Mutating a nanobody against a Marinobacter nucleotidyltransferase domain

The surface this nanobody covers is mostly helical, with several glutamates set around a hydrophobic patch of tyrosine, leucine and valine near the end of one helix. It belongs to a polymerase beta nucleotidyltransferase domain-containing protein from Marinobacter psychrophilus. All structures and binding effects described here are computed, not measured.

Target: MVLVNQVDIREPILTFAEALSKEFDVVQLVLYGSRARGDYCAESDTNVAVLLRGENEGLREFVDVKLALASVAYEILLVTGVRIRPHPVWEAEWSNPERSRPVDLEVLERIASEGIVVWQA

Starting nanobody: QVQLQESGGGLVQAGGSLRLSCAASGNTGGISANGWYRQAPGKEREFVAGILGDKTYYADSVKGRFTISRDNAKNTVYLQMNSLKPEDTAVYYCAAKKRFSIEEYWGQGTQVTVSS

Numbering is sequential along each chain, with no antibody scheme. Every mutation is in the nanobody, and each round is built on and compared with the baseline, meaning the best design so far.

Round 1, Tyr57Pro/Phe100Leu, is strongly disfavored by the calculation. In the baseline, Tyr57 in CDR2 hydrogen bonds to target Thr15 and lies against Val79 and Thr80, while Phe100 in CDR3 rests on target Glu23, Ala68 and Val72. The variant has no reliable pose, but proline cannot supply that hydrogen bond, and leucine would probably cover less surface.

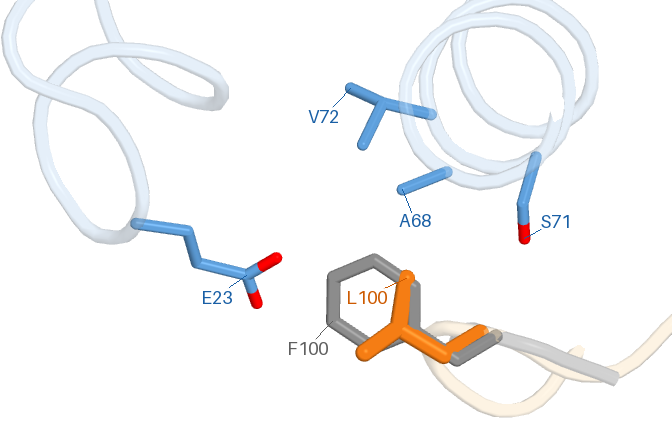
Phe100Leu near target Glu23, Ala68, Ser71 and Val72, with the old side chain gray, the new one orange and target residues blue. Here and below, any dashes link polar atoms that lie close in one sampled model; only those that persist from model to model count as bonds in the text.

Round 2 tries Ala33Val/Asn34Val in CDR1, and predicted binding is greatly reduced. Ala33 originally sits against target Glu75, and Asn34 grazes target Leu78 and Val79. The mutant cannot be placed with confidence, so crowding by a branched side chain is only a possibility.

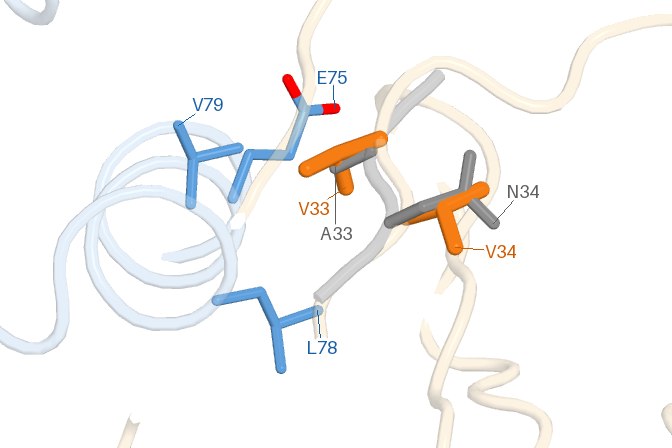
Ala33Val/Asn34Val beside target Glu75, Leu78 and Val79.

With Asn34Tyr/Gly50Leu in round 3, predicted binding drops sharply. Gly50 in CDR2, like Asn34, lies just within reach of target Val79. No dependable pose emerges, perhaps because there is too little room for the added bulk.

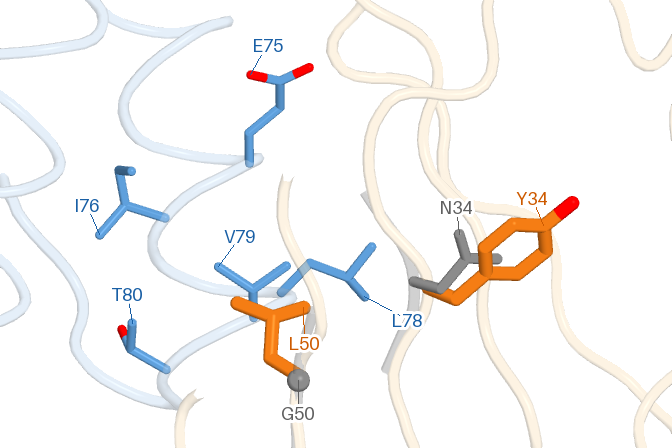
Asn34Tyr/Gly50Leu laid onto the baseline pose, near target Leu78, Val79 and Thr80.

Round 4, Ala95Ile/Arg99Lys in CDR3, is heavily disfavored. Ala95 starts out brushing target Leu78, and Arg99 holds target Glu75 through a salt bridge and a backbone hydrogen bond. Lysine keeps the charge, which suggests a problem of shape at one site or both, though the new pose is too uncertain to tell.

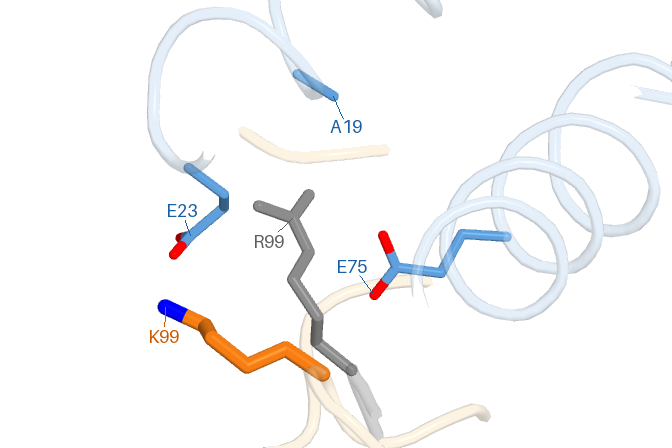
Arg99Lys laid onto the baseline pose, with target Ala19, Glu23 and Glu75.

Round 5 combines Ala33Thr/Phe100Tyr, and predicted binding is much reduced. Threonine adds a branch where alanine meets target Glu75, and tyrosine adds a hydroxyl to the ring lying on target Ala68 and Val72. Either could spoil a close fit, but there is no trustworthy complex to inspect.

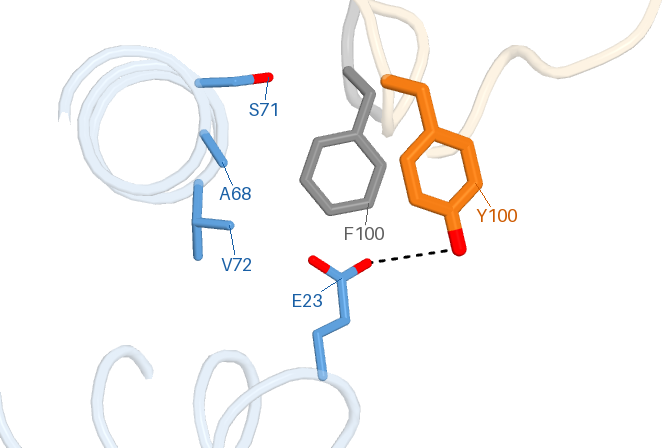
Phe100Tyr with target Glu23, Ala68, Ser71 and Val72.

Round 6, Tyr57His/Ser101Gly, is strongly favored by the calculation. Histidine keeps the hydrogen bond to target Thr15 and the packing against Val79 and Thr80, and also reaches Glu11. In CDR3, Gly101 makes a backbone hydrogen bond to target Ser71, which serine only skimmed. Elsewhere, Arg99 gains a salt bridge to target Glu23 and Lys55 settles against target Thr15, while Phe100 loses target Val72.

A smaller polar ring may suit this acidic edge, and glycine may let CDR3 adjust, but their contributions cannot be separated. Both mutations enter the baseline.

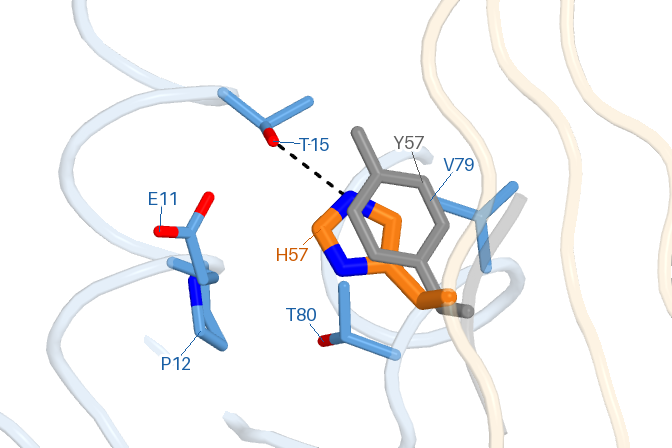
Tyr57His among target Glu11, Pro12, Thr15, Val79 and Thr80.

In round 7, Leu52Lys/Ala95Ile greatly reduces predicted binding. In the new baseline, Leu52 in CDR2 lies against target Glu75 and Val79, and Ala95 against target Leu78. The variant finds no convincing pose. Lysine may be a poor partner for valine, and a second setback involving Ile95 hints at limited space there.

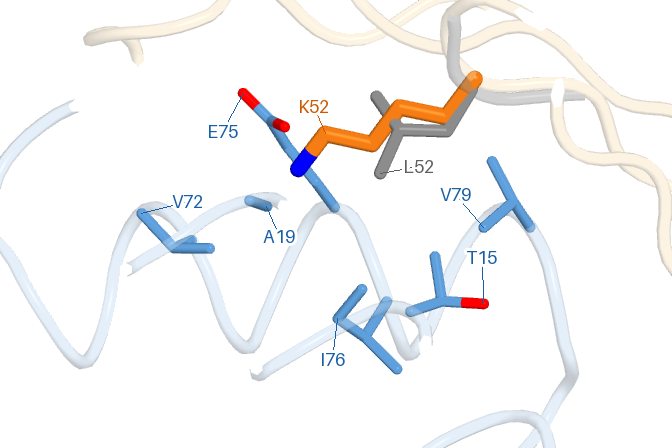
Leu52Lys laid onto the baseline pose, near target Glu75, Ile76 and Val79.

Round 8, Gly50Trp/Lys98Tyr, is strongly disfavored. Lys98 in CDR3 has only glancing contact with target Ser71 and Glu75, as Gly50 does with target Val79. The mutant's placement is unreliable, but fitting an indole where there was no side chain seems the likelier difficulty.

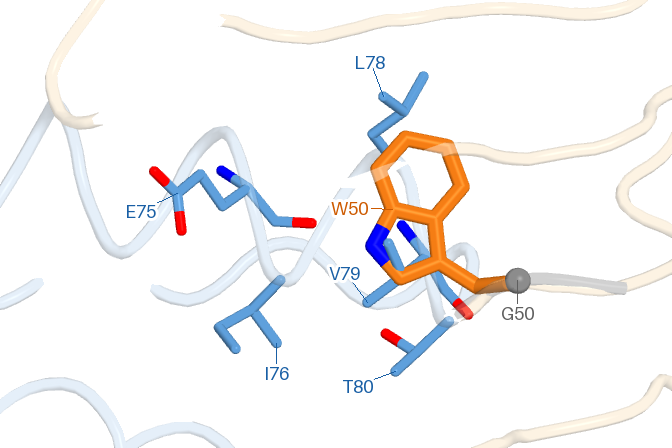
Gly50Trp laid onto the baseline pose, near target Leu78, Val79 and Thr80.

Round 9 introduces Ser32Ile/Gly50Ile, and predicted binding falls steeply. Ser32 in CDR1 loses its hydrogen bond to target Glu75, and the nanobody adopts a different pose, with Ile50 against target Met1 and Ile32 just reaching target Ile116. The move suggests that the original site cannot accommodate this pair.

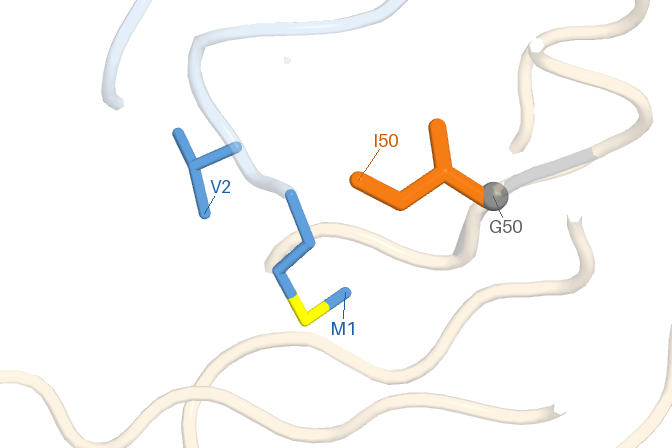
Gly50Ile with target Met1 and Val2, the baseline nanobody laid onto the variant's pose.

Asn34Trp/Leu52Tyr, in round 10, is disfavored by the calculation. Trp34 still only grazes target Val79, while Tyr52 adds packing against target Thr15 and Ala19 and a hydrogen bond to Glu75. However, Arg99 loses its salt bridge and packing with that same glutamate, and Phe100 leaves target Ala68. The gains in CDR2 may come at the expense of more useful CDR3 contacts.

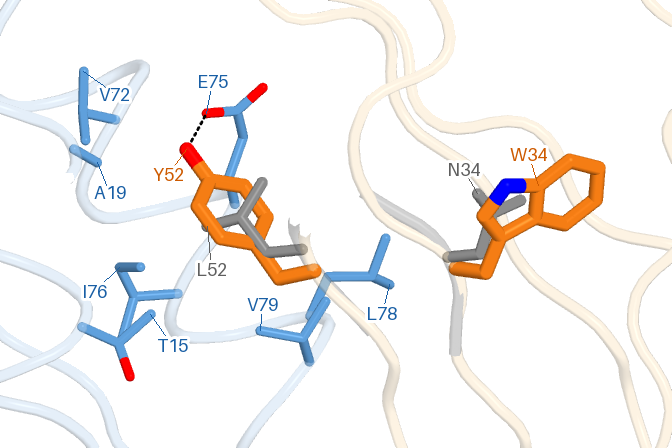
Asn34Trp/Leu52Tyr with target Thr15, Ala19, Glu75 and Val79.

For round 11, Gly50Val/Lys55Asn, predicted binding is far weaker. Asparagine removes the charge that lets Lys55 in CDR2 pair with target Glu18, and valine adds bulk beside target Val79. Without a credible pose, either could be responsible.

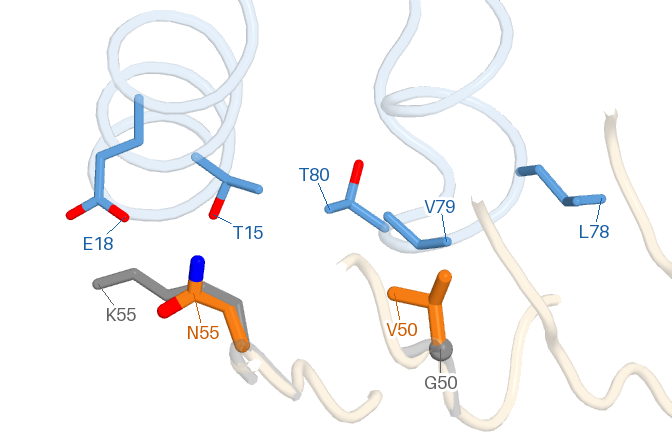
Gly50Val/Lys55Asn laid onto the baseline pose, with target Thr15, Glu18 and Val79.

Round 12, Lys98Ser/Arg99Gln, leaves predicted binding essentially unchanged. Position 98 stays peripheral, but Gln99 gives up the salt bridges to target Glu23 and Glu75. Some packing against target Leu78 and Glu23 also goes, while nanobody Ile102 picks up target Tyr74. The contacts do not fully explain the tie, although exposed salt bridges often contribute less than they appear to. Neither mutation is kept.

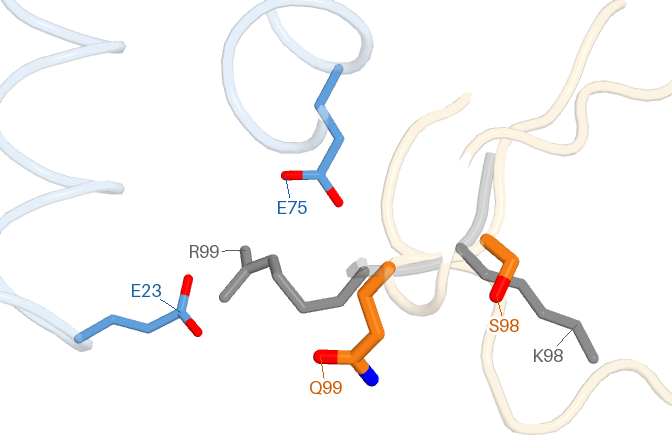
Lys98Ser/Arg99Gln with target Glu23 and Glu75.

In round 13, Gly35Tyr/Lys97Met reduces predicted binding. Tyr35 in CDR1 now rests on target Leu78 and Val79, and Met97 in CDR3 keeps lysine's packing against target Tyr74 and Glu75 without its hydrogen bond to Ser71. Despite some gains elsewhere, framework Tyr37 loses its hydrogen bond to the target Leu77 backbone and its packing against Leu78, and His57 loses target Val79. The new ring may be displacing its neighbors.

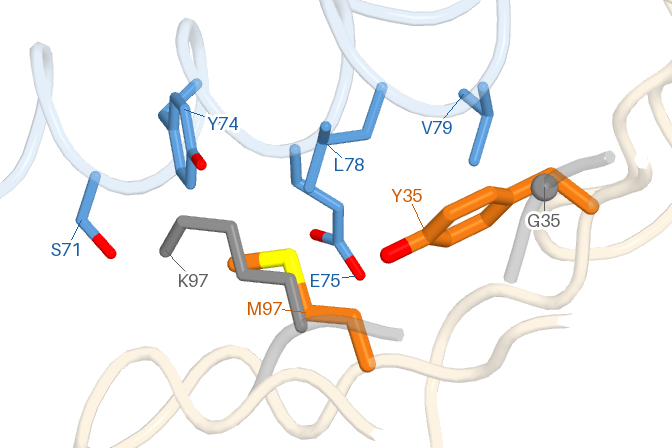
Gly35Tyr/Lys97Met with target Ser71, Tyr74, Glu75, Leu78 and Val79.

Round 14, Ser32Ala/His57Tyr, is heavily disfavored. Alanine lacks the hydroxyl that bonds to target Glu75, and position 57 returns to the ring that did not pack against target Glu11. No reliable pose results. This fits a preference for Ser32, His57 or both.

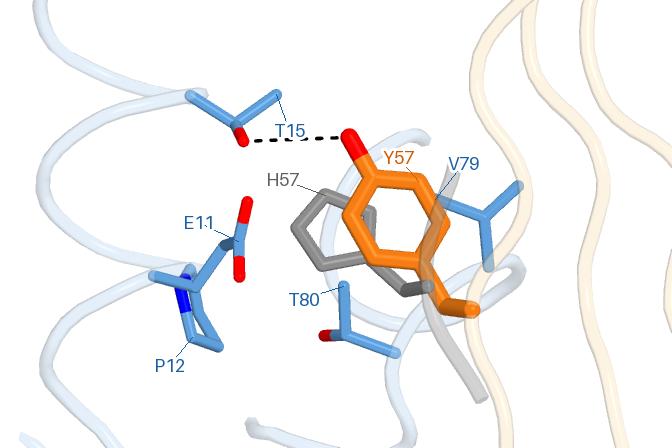
His57Tyr among target Glu11, Pro12, Thr15, Val79 and Thr80.

Round 15 tests Ala33Thr/Gly50Lys, and predicted binding is greatly reduced. Both mutations enlarge small residues, facing target Glu75 and Val79 respectively, and the complex becomes uncertain. Lysine might seem attractive for an acidic target, but here it would probably press against a hydrophobic side chain.

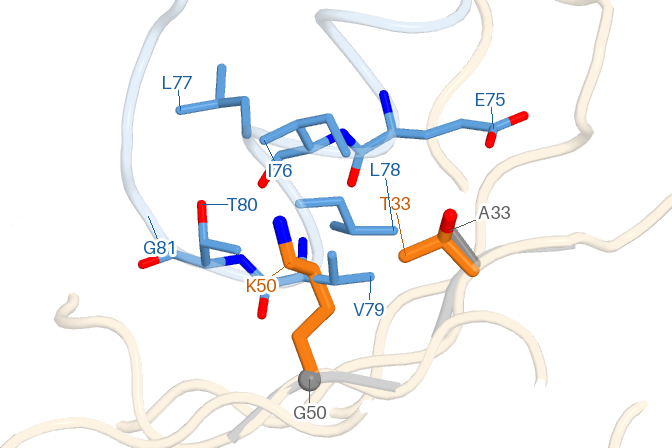
Ala33Thr/Gly50Lys laid onto the baseline pose, along target Glu75 through Gly81.

Ile51Tyr/Ala95Phe, in round 16, is strongly disfavored. Ile51 in CDR2 is marginal to target Val79, whereas the methyl of Ala95 already meets target Leu78. Phenylalanine may overfill that space, or tyrosine may disturb the nanobody's own packing. The modelled pose is too doubtful to decide.

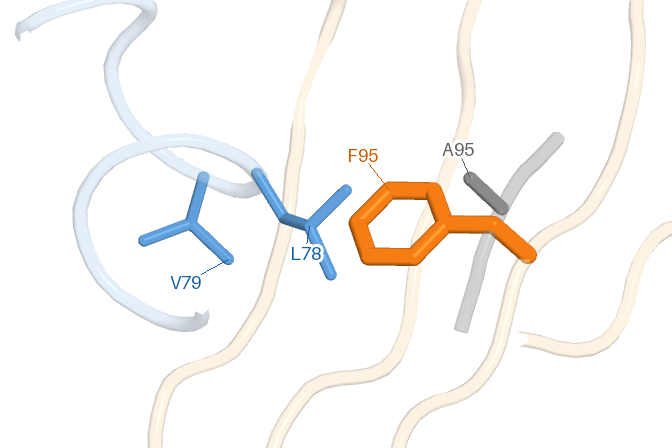
Ala95Phe beside target Leu78 and Val79.

Round 17 brings Asn34Val/Lys97Ala, and predicted binding is improved. Val34 grazes target Val79 much as asparagine did. Ala97 stays against target Tyr74 but gives up the hydrogen bond to Ser71 and the packing against Glu75. The contacts do not explain the gain, though it may cost less to bury these nonpolar side chains. Both mutations join the baseline. Since Val34 is acceptable here, Ala33Val becomes the likelier cause of the round 2 result, albeit in a different background.

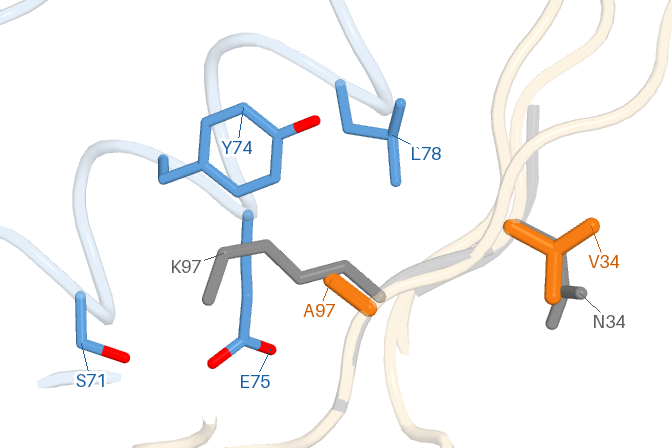
Asn34Val/Lys97Ala with target Ser71, Tyr74, Glu75 and Leu78.

In round 18, Leu52Gln/Gly101Tyr sharply reduces predicted binding. Gln52 remains on target Val79 and adds a hydrogen bond to Glu75. The Tyr101 backbone bonds to target Ser71, which Gly101 only brushes in this baseline, while His57 loses target Glu11. These changes hardly account for so large a drop. Losing leucine's hydrophobicity or glycine's flexibility may matter more than the added bonds.

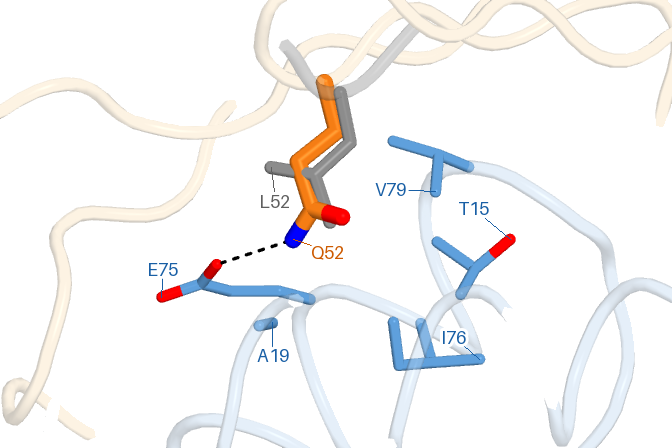
Leu52Gln with target Thr15, Ala19, Glu75, Ile76 and Val79.

With Lys55Ser/Glu104Ala in round 19, predicted binding is about the same. Position 55 trades packing against target Thr15 for a hydrogen bond to Glu18, and Ala104 in CDR3 still touches target Tyr74 but cannot hydrogen bond to it. Phe100 regains target Val72 as Ala97 loses target Tyr74. The exchanges appear to balance, and the baseline stays.

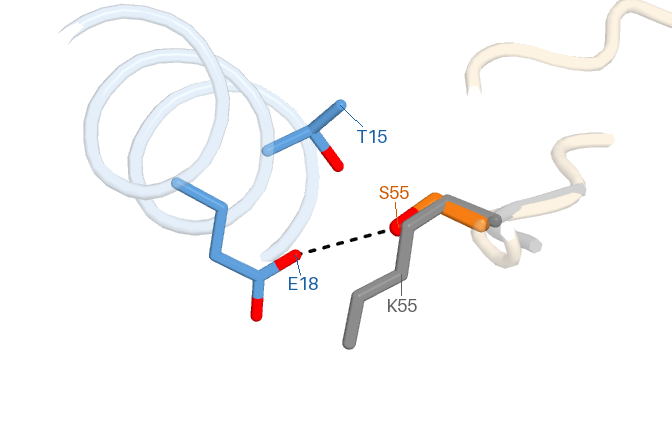
Lys55Ser with target Thr15 and Glu18.

The best design overall comes from round 17 and carries Asn34Val/Tyr57His/Lys97Ala/Ser101Gly. Its predicted binding is greatly improved over the start, and its interface is modelled with confidence.

Final nanobody: QVQLQESGGGLVQAGGSLRLSCAASGNTGGISAVGWYRQAPGKEREFVAGILGDKTHYADSVKGRFTISRDNAKNTVYLQMNSLKPEDTAVYYCAAAKRFGIEEYWGQGTQVTVSS

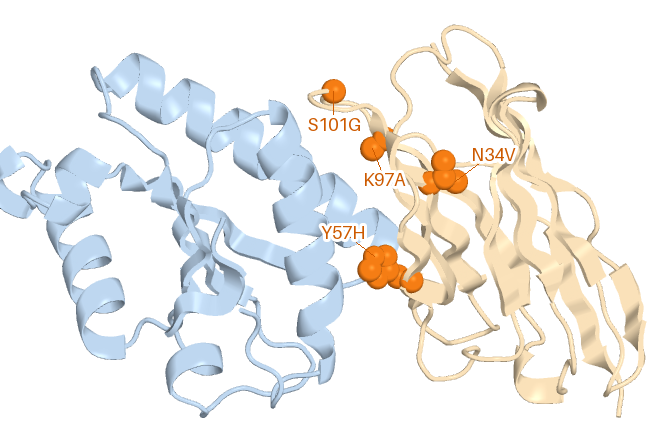
The final complex, with the target pale blue, the nanobody pale orange and side chains that differ from the start as orange spheres.

The predictions favor a binder that fits closely around the target's helix end, from Tyr74 to Gly81. Framework Tyr37 bonds to the backbone of target Leu77 and Leu78, and framework Phe47 covers target Val79 through Gly81, though neither is tested by mutation. Around them, the favored design has a hydroxyl at position 32 for target Glu75, leucine at 52 for target Val79, and histidine at 57 to span target Glu11, Thr15 and Thr80. Phe100 supplies a ring against target Glu23 and Ala68. His57 with Gly101, and Val34 with Ala97, are supported as pairs.

The calculation also favors keeping nanobody Ala33, Gly35, Gly50 and Ala95 small, since every variant enlarging one is disfavored, although always alongside a second mutation. The charges at nanobody positions 55, 98, 99 and 104 look more negotiable, as each can be removed in at least one pairing with predicted binding unchanged. The main things to avoid are extra bulk facing target Leu78 and Val79, and new contacts that displace existing ones.